Designing a minibinder against the ribosomal silencing factor RsfS

RsfS is a bacterial protein that dampens translation by keeping the two ribosomal subunits apart.

Target sequence: MEEIKKVVELLDEKKGEDIKIIDVEGISPITDYMIIASAETQKHARTMAENVKVKMKKDLGVNCEHLDGYDNGEWIIMDYFDFLVHIFLKNTREFYDIENLYRDSKEVAIND

The site on RsfS has a hydrophobic middle, formed by Trp75 and Ile77 on a strand and Phe95, Tyr96, Ile98 and Leu101 in helices. Beside it lie the acidic Asp68 and Asp79, and a loop carrying Pro29, Ile30 and Asp32.

The starting binder is a 63-residue helical protein: MSEEEELRRKLRRIVDKMKSEEVTSRRERRALFREIVSLINKYPHLQGVDSIRDLIEEALNIR

Co-folded model of the target and the binder:
Amino acid sequence: MEEIKKVVELLDEKKGEDIKIIDVEGISPITDYMIIASAETQKHARTMAENVKVKMKKDLGVNCEHLDGYDNGEWIIMDYFDFLVHIFLKNTREFYDIENLYRDSKEVAIND
Amino acid sequence: MSEEEELRRKLRRIVDKMKSEEVTSRRERRALFREIVSLINKYPHLQGVDSIRDLIEEALNIR
């Protein structure tokens, strides 16, 4: 949870929108948690991803295992093993609506 | 073959691999899912294609 809360802070620091944490442990075939955020532009999404990658390493010593979709910037995935970070353009997020797929999962409240 | 059909066939192969008995770990499934997203990013003009979204949903519902 410390790592996930830090990611949310870093996304918010770069003005990520509609940030949600979904607990998919035991439900998803690929991870335990998903952090989902919206960006206004592809450059905005890349800026958010870079801030997360750099400061997770700097502040917590946590490396991103894989970063995919960065060059395009419409859907960026950051792989942190036990959780994935999804940074979407707004329209792309609305179209795929992956969070609705897991609406029976527990949405984790973001604590200040 | 249209770009849409080409993308759909590539994604179907990845989804089928994610479901296969040869892929048994979440790490492998996660890597395959990242390939799906990477592939979709190469065809941004195909956003809004329902069959592509259906494949994504299928990939995320493998148990």
């Amino acid at each position: 949870m410390e790592e996930i809360k830090k990611v949310v802070e870093l996304l918010d620091e770069k003005k990520g929108e509609d940030i949600k944490i979904i607990d998919v442990e035991g439900i998803s075939p690929i991870t335990d948690y998903m952090i989902i955020a919206s960006a206004e532009t592809q450059k905005h999404a890349r800026t958010m991803a870079e801030n997360v990658k750099v400061k997770m390493k700097k502040d917590l010593g946590v490396n991103c295992e894989h970063l995919d979709g960065y060059d395009n910037g419409e859907w960026i995935i950051m792989d942190y093993f036990d959780f994935l970070v999804h940074i979407f353009l707004k329209n792309t997020r609305e179209f795929y609506d992956i969070e609705n797929l897991y609406r029976d999962s527990k949405e984790v409240a973001i604590n200040d | 073959m249209s770009e849409e059909e080409e993308l759909r066939r590539k994604l179907r192969r990845i989804v089928d691999k994610m479901k296969s008995e040869e892929v048994t770990s979440r790490r492998e499934r996660r890597a395959l899912f990242r390939e799906i997203v990477s592939l979709i990013n190469k065809y941004p003009h195909l956003q809004g294609v329902d069959s592509i979204r259906d494949l994504i949903e299928e990939a995320l519902n493998i148990r």

Its second helix meets the target's acids, loop and strand, while its third rests against the target's helices. Every structure and binding outcome here comes from computation, with no experiment behind it. Each step mutates the working design, meaning the best binder so far, and is judged against it.

Step 1. What do G48L, V49A, I56V and E57R do to the starting binder? Prediction: a gain in affinity. Leu48 rests on the target's Phe95 and Arg57 on its Leu101, residues that glycine and glutamate only graze. The smaller Val56 still reaches target Trp75 and Tyr96, and Ala49 stays marginal. Extra hydrophobic contact probably helps, though no single mutation can be credited. All four enter the working design.

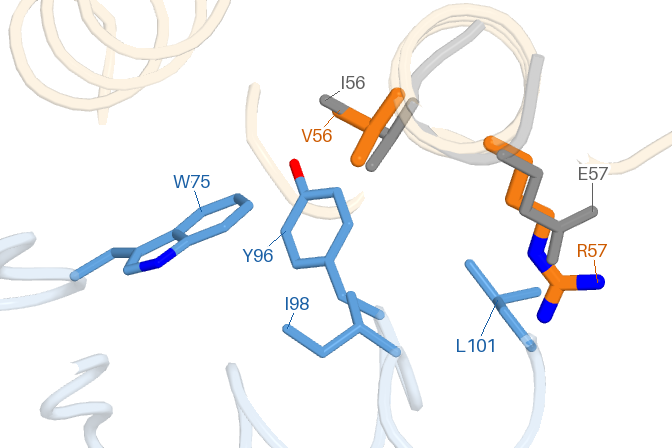
I56V and E57R near target Trp75, Tyr96, Ile98 and Leu101, with old side chains gray, new ones orange and target residues blue. These views use one predicted model apiece and draw its polar contacts as dashes; the description keeps to bonds found in a majority of the models.

Step 2. How do D50T and A59I fare? Prediction: affinity is lower. Thr50 skims the target's Phe95 as aspartate does, and Ile59 gives up alanine's faint touch on target Pro29. Binder Arg26 and Arg29 also shift their contacts around that proline, but nothing here clearly explains the loss.

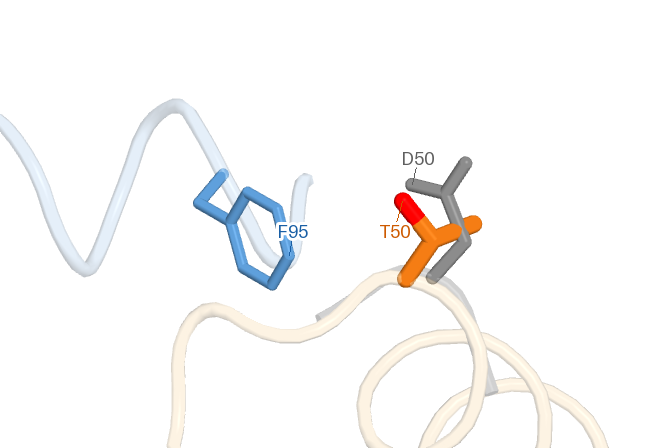
D50T beside target Phe95.

Step 3. What follows from F33L, V37D, L48F and L60K? Prediction: a large loss. Leu33 loses phenylalanine's contacts with target Trp75 and Ile77, and Asp37 puts a negative charge beside the target's Asp68. Lys60 leaves target Ile98 and Leu101 for Trp75. Repulsion and charges in a greasy patch likely outweigh the wider reach of Phe48.

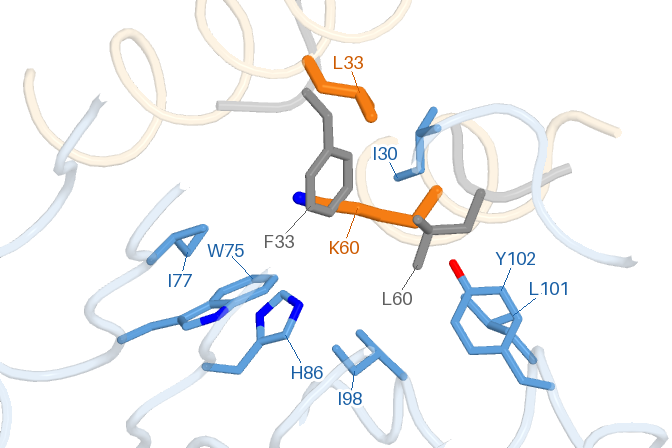
L60K and F33L among target Ile30, Trp75, Ile77, Ile98 and Leu101.

Step 4. What about S38G with R57L? Prediction: affinity is about unchanged, so the working design stays. Gly38 drops a faint contact with the target's Asp68, and Leu57 leans on target Ile98 where arginine leans on Leu101. One nonpolar contact may simply stand in for another.

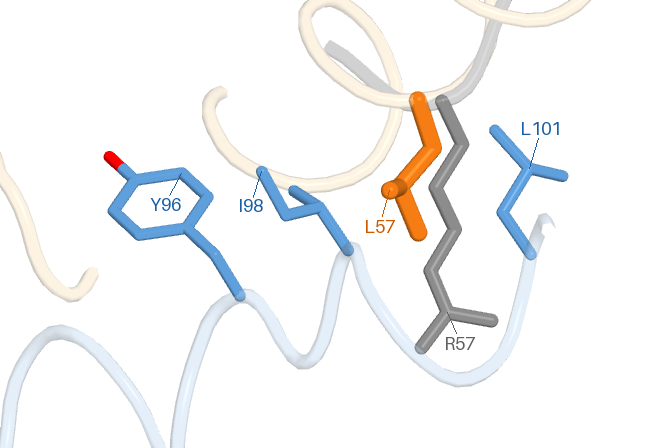
R57L near target Tyr96, Ile98 and Leu101.

Step 5. Where do N41F, D50A, R53Q and L60F lead? Prediction: affinity is lower. Phe41 cannot make asparagine's hydrogen bond to the backbone of target Trp75, while Gln53 keeps arginine's contacts and Ala50 stays peripheral. Phe60 reaches beyond leucine to target Met34, Trp75 and His86, but the binder's Phe33 loses Trp75. The two phenylalanines may compete for room.

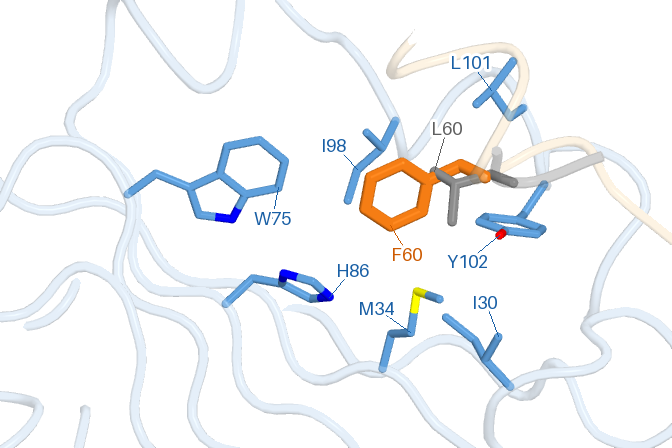
L60F among target Met34, Trp75, His86, Ile98 and Leu101.

Step 6. How do L60M and I62V compare with the working design? Prediction: a loss. Met60 adds target Met34 and Tyr102 to leucine's packing partners, and Val62 gains a contact with target Pro29. However, binder Arg53 loses its hydrogen bond to the backbone of target Phe95. A longer side chain at 60 may unsettle the third helix.

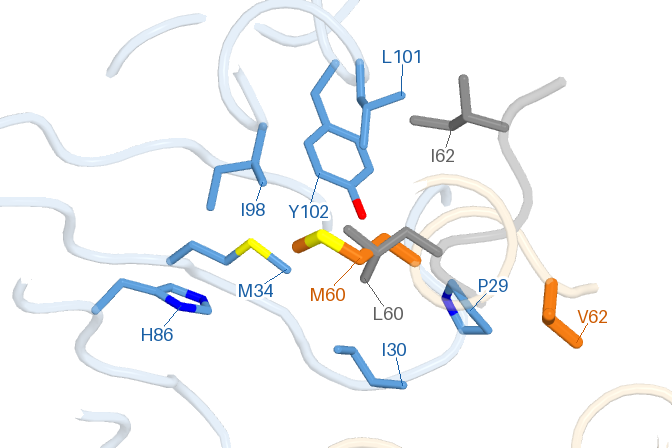
L60M and I62V with target Pro29, Met34, Ile98, Leu101 and Tyr102.

Step 7. What is the effect of R29K and R53T? Prediction: affinity is lower. The two arginines hydrogen-bond to the target backbone at Pro29 and Phe95 respectively, and neither replacement does. Thr53 still lies against target Phe95 and Tyr96, and binder Arg57 takes over the Phe95 bond, but that apparently falls short of compensating.

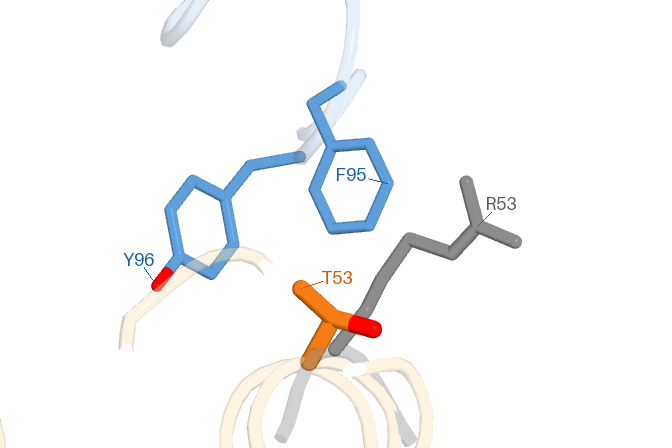
R53T beside target Phe95 and Tyr96.

Step 8. What comes of R26M, N41V, D50S and V56M? Prediction: a loss of affinity. Neutral Met26 forfeits the salt bridge to target Asp32, and Val41 the hydrogen bond to the backbone of target Trp75. Ser50 changes little, and Met56 adds a contact with target Ile98. The missing polar links seem to matter more than the extra packing.

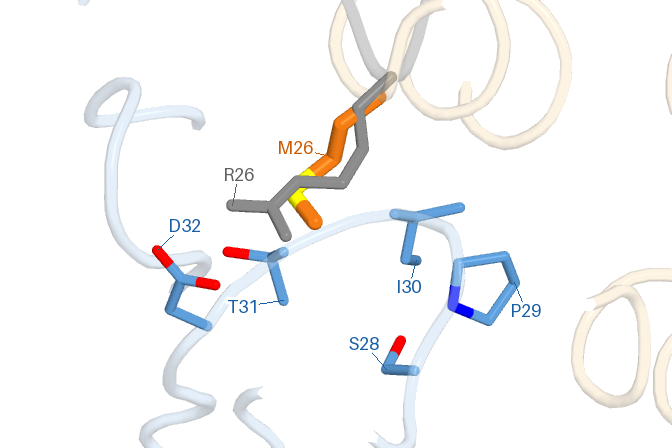
R26M along the target loop from Ser28 to Asp32.

Step 9. How does the binder respond to R26V, R30K, R53K and L60F? Prediction: affinity is lower. Val26 loses the salt bridge to target Asp32. Lys30 keeps the one to target Asp79 but loses arginine's hold on the target's Ile30, while Lys53 preserves the old contacts. Phe60 again reaches target Trp75 as binder Phe33 loses it, so several causes are plausible.

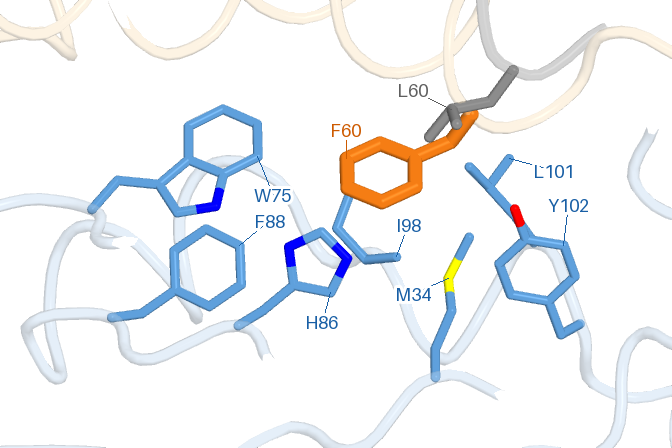
L60F surrounded by target Met34, Trp75, His86, Ile98 and Tyr102.

Step 10. What happens with Q47M and L60A? Prediction: a large gain. Met47 keeps glutamine's contact with target Glu74 and its backbone bond to target Tyr96, but sheds a hydrogen bond to target Thr92. Ala60 lets go of the target's Leu101 while retaining Ile98 and a backbone bond to Tyr102. Binder Ser38 and Ile40 now meet target Asp68 and Trp75 respectively. Less bulk at 60 may let the binder settle closer, although the two effects cannot be separated. Both mutations join the working design.

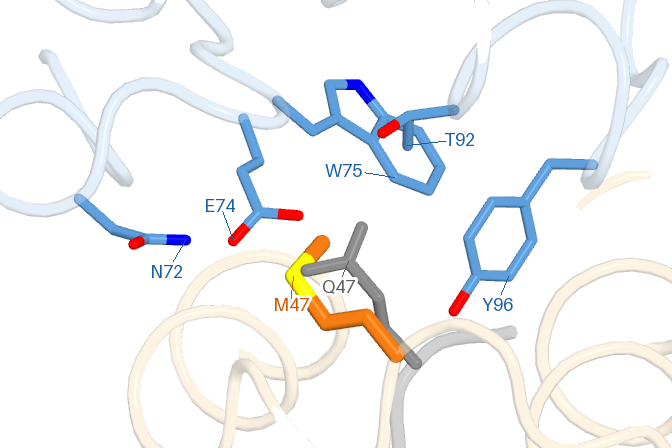
Q47M near target Glu74, Thr92 and Tyr96.

Step 11. What do N61Q and I62V bring? Prediction: a loss. Gln61 touches the target's Leu101 just as asparagine does, but the shorter Val62 now scarcely reaches target Pro29. Binder Ala60 loses target Ile98, and binder Arg63 its hydrogen bond to the Leu101 backbone, suggesting a loosened tail.

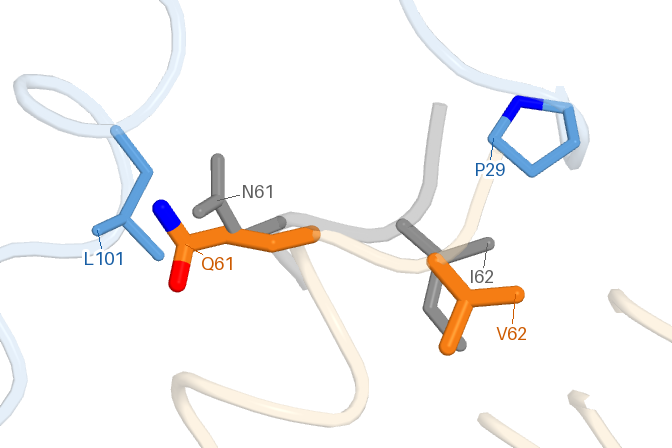
I62V and N61Q beside target Pro29 and Leu101.

Step 12. How do R26K, N41D, P44I and R57P play out? Prediction: affinity is far lower. The variant cannot be placed reliably on RsfS, so its contacts are unknown. In the working design, Asn41 hydrogen-bonds to target Asn72 and Trp75, and Arg57 to the backbone of target Tyr96 and Asp97. Proline could distort the third helix, and Asp41 would bring negative charge toward an acidic surface.

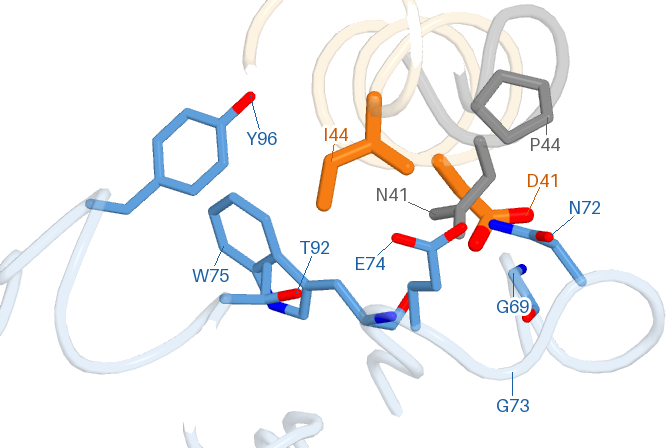
N41D and P44I, laid onto the earlier design's pose, near target Asn72, Glu74 and Trp75.

Step 13. What about M47L with A49K? Prediction: affinity is lower. Leu47 keeps methionine's contacts and adds packing against the target's Tyr96, while Lys49, like alanine, only brushes target Phe95. The contacts leave this result unexplained.

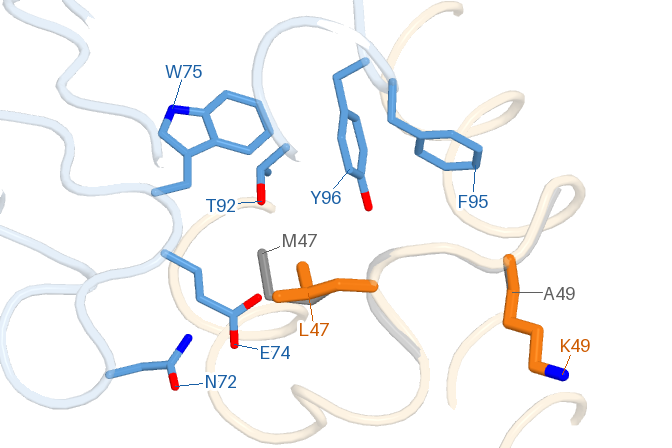
M47L and A49K near target Glu74, Phe95 and Tyr96.

Step 14. Where do R30Y, F33R, R34N and R53Y take the design? Prediction: a large loss. No dependable bound arrangement emerges. The mutations remove both arginines that pair with the target's Asp68 and Asp79 patch, and put a charge where Phe33 covers target Ile30, Trp75 and Ile77. Losing electrostatic and hydrophobic anchors together is the likely cause.

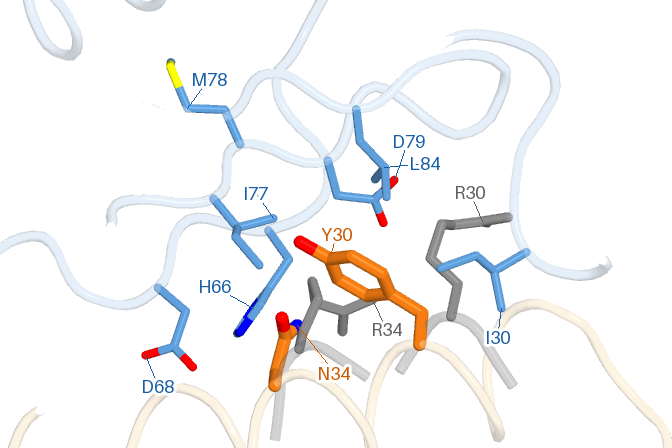
R30Y and R34N with target Ile30, His66, Asp68 and Asp79.

Step 15. What results from R26N, R30W, P44L and R63V? Prediction: affinity is much lower. Asn26 loses the salt bridge to target Asp32. Trp30 hydrogen-bonds to target Asp79 but lacks arginine's charge and its bonds to the target backbone at Ile30 and Phe81. Fresh contacts, from Leu44 to target Glu74 and from Val63 to target Ser28 and Ile30, appear to be poor compensation.

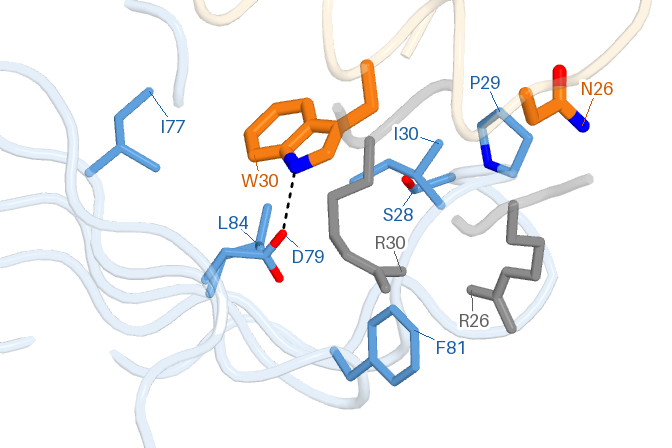
R30W and R26N near target Pro29, Ile30, Asp79 and Phe81.

Step 16. How do M18I, R30E, F33L and I40M fare? Prediction: a large loss. The modelled complex is too uncertain to read contacts from. Glu30 reverses a charge that faces the target's Asp79, probably turning attraction into repulsion, and Leu33 removes the ring that lies on target Trp75 and Ile77.

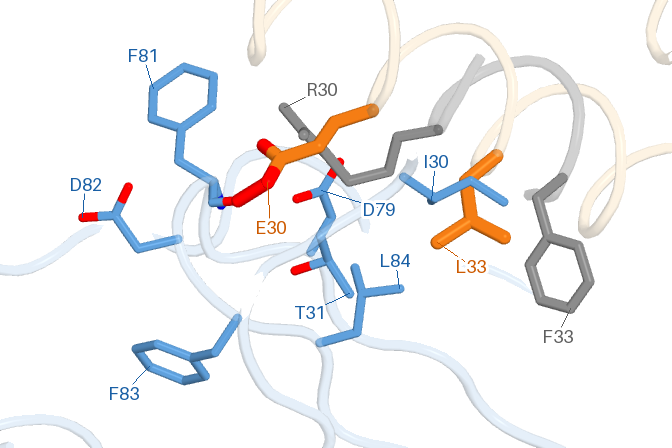
R30E and F33L with target Ile30, Asp79, Phe81 and Leu84.

Step 17. What do R30L, F33T, R57W and I62R do? Prediction: affinity is far lower. Leu30 still touches the target's Asp79 but makes no salt bridge or hydrogen bonds, and Thr33 falls short of target Trp75 and Ile77. Trp57 loses the bond to the backbone of target Asp97, and Arg62 leaves target Pro29. These losses probably add up.

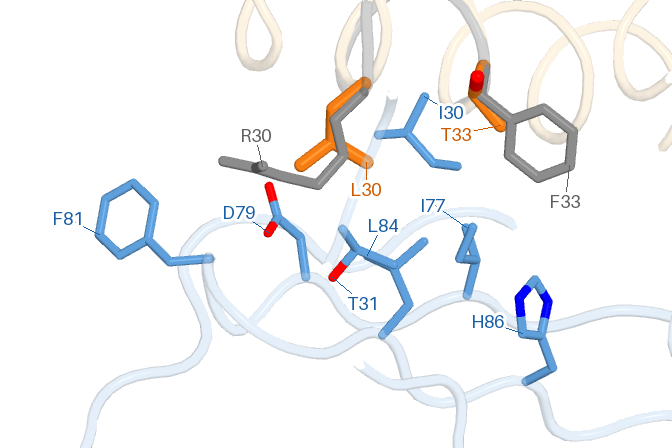
R30L and F33T among target Ile30, Ile77, Asp79 and Leu84.

The best design overall comes from step 10 and carries Q47M, G48L, V49A, I56V, E57R and L60A. Its modelled interface is confident, and its predicted affinity is far higher than the starting binder's.

Final sequence: MSEEEELRRKLRRIVDKMKSEEVTSRRERRALFREIVSLINKYPHLMLADSIRDLVREAANIR

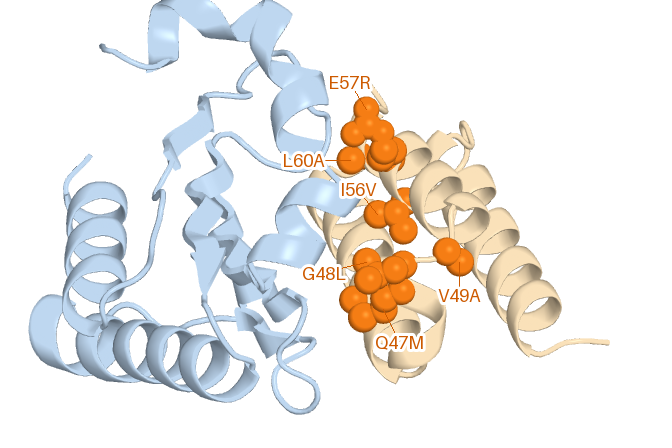
The final complex, with the target pale blue, the binder pale orange and side chains that differ from the start as orange spheres.

So what does RsfS want from a binder? Mutations always come in groups here, so preferences at single positions are inferences. The predictions favor arginines at binder positions 26, 30 and 34, facing the target's Asp32, Asp79 and Asp68. Arg30 combines charge, packing and hydrogen bonds to the target backbone, and every variant replacing it, even with lysine, shows a predicted loss.

In the middle, the predictions favor an aromatic Phe33 and nonpolar Val37, Ile40 and Val56 over the target's Trp75, Ile77 and Tyr96. Around them, binder Asn41 and Arg53 supply hydrogen bonds to the target backbone. The gains come with Met47 and Leu48 in the binder's loop, a small Ala60, and Arg57, where leucine also seems tolerated.

The predictions disfavor acids at binder positions 30, 37 and 41, smaller or charged residues at 33, proline in the third helix, and long or bulky side chains at 60, even when they touch more of the target.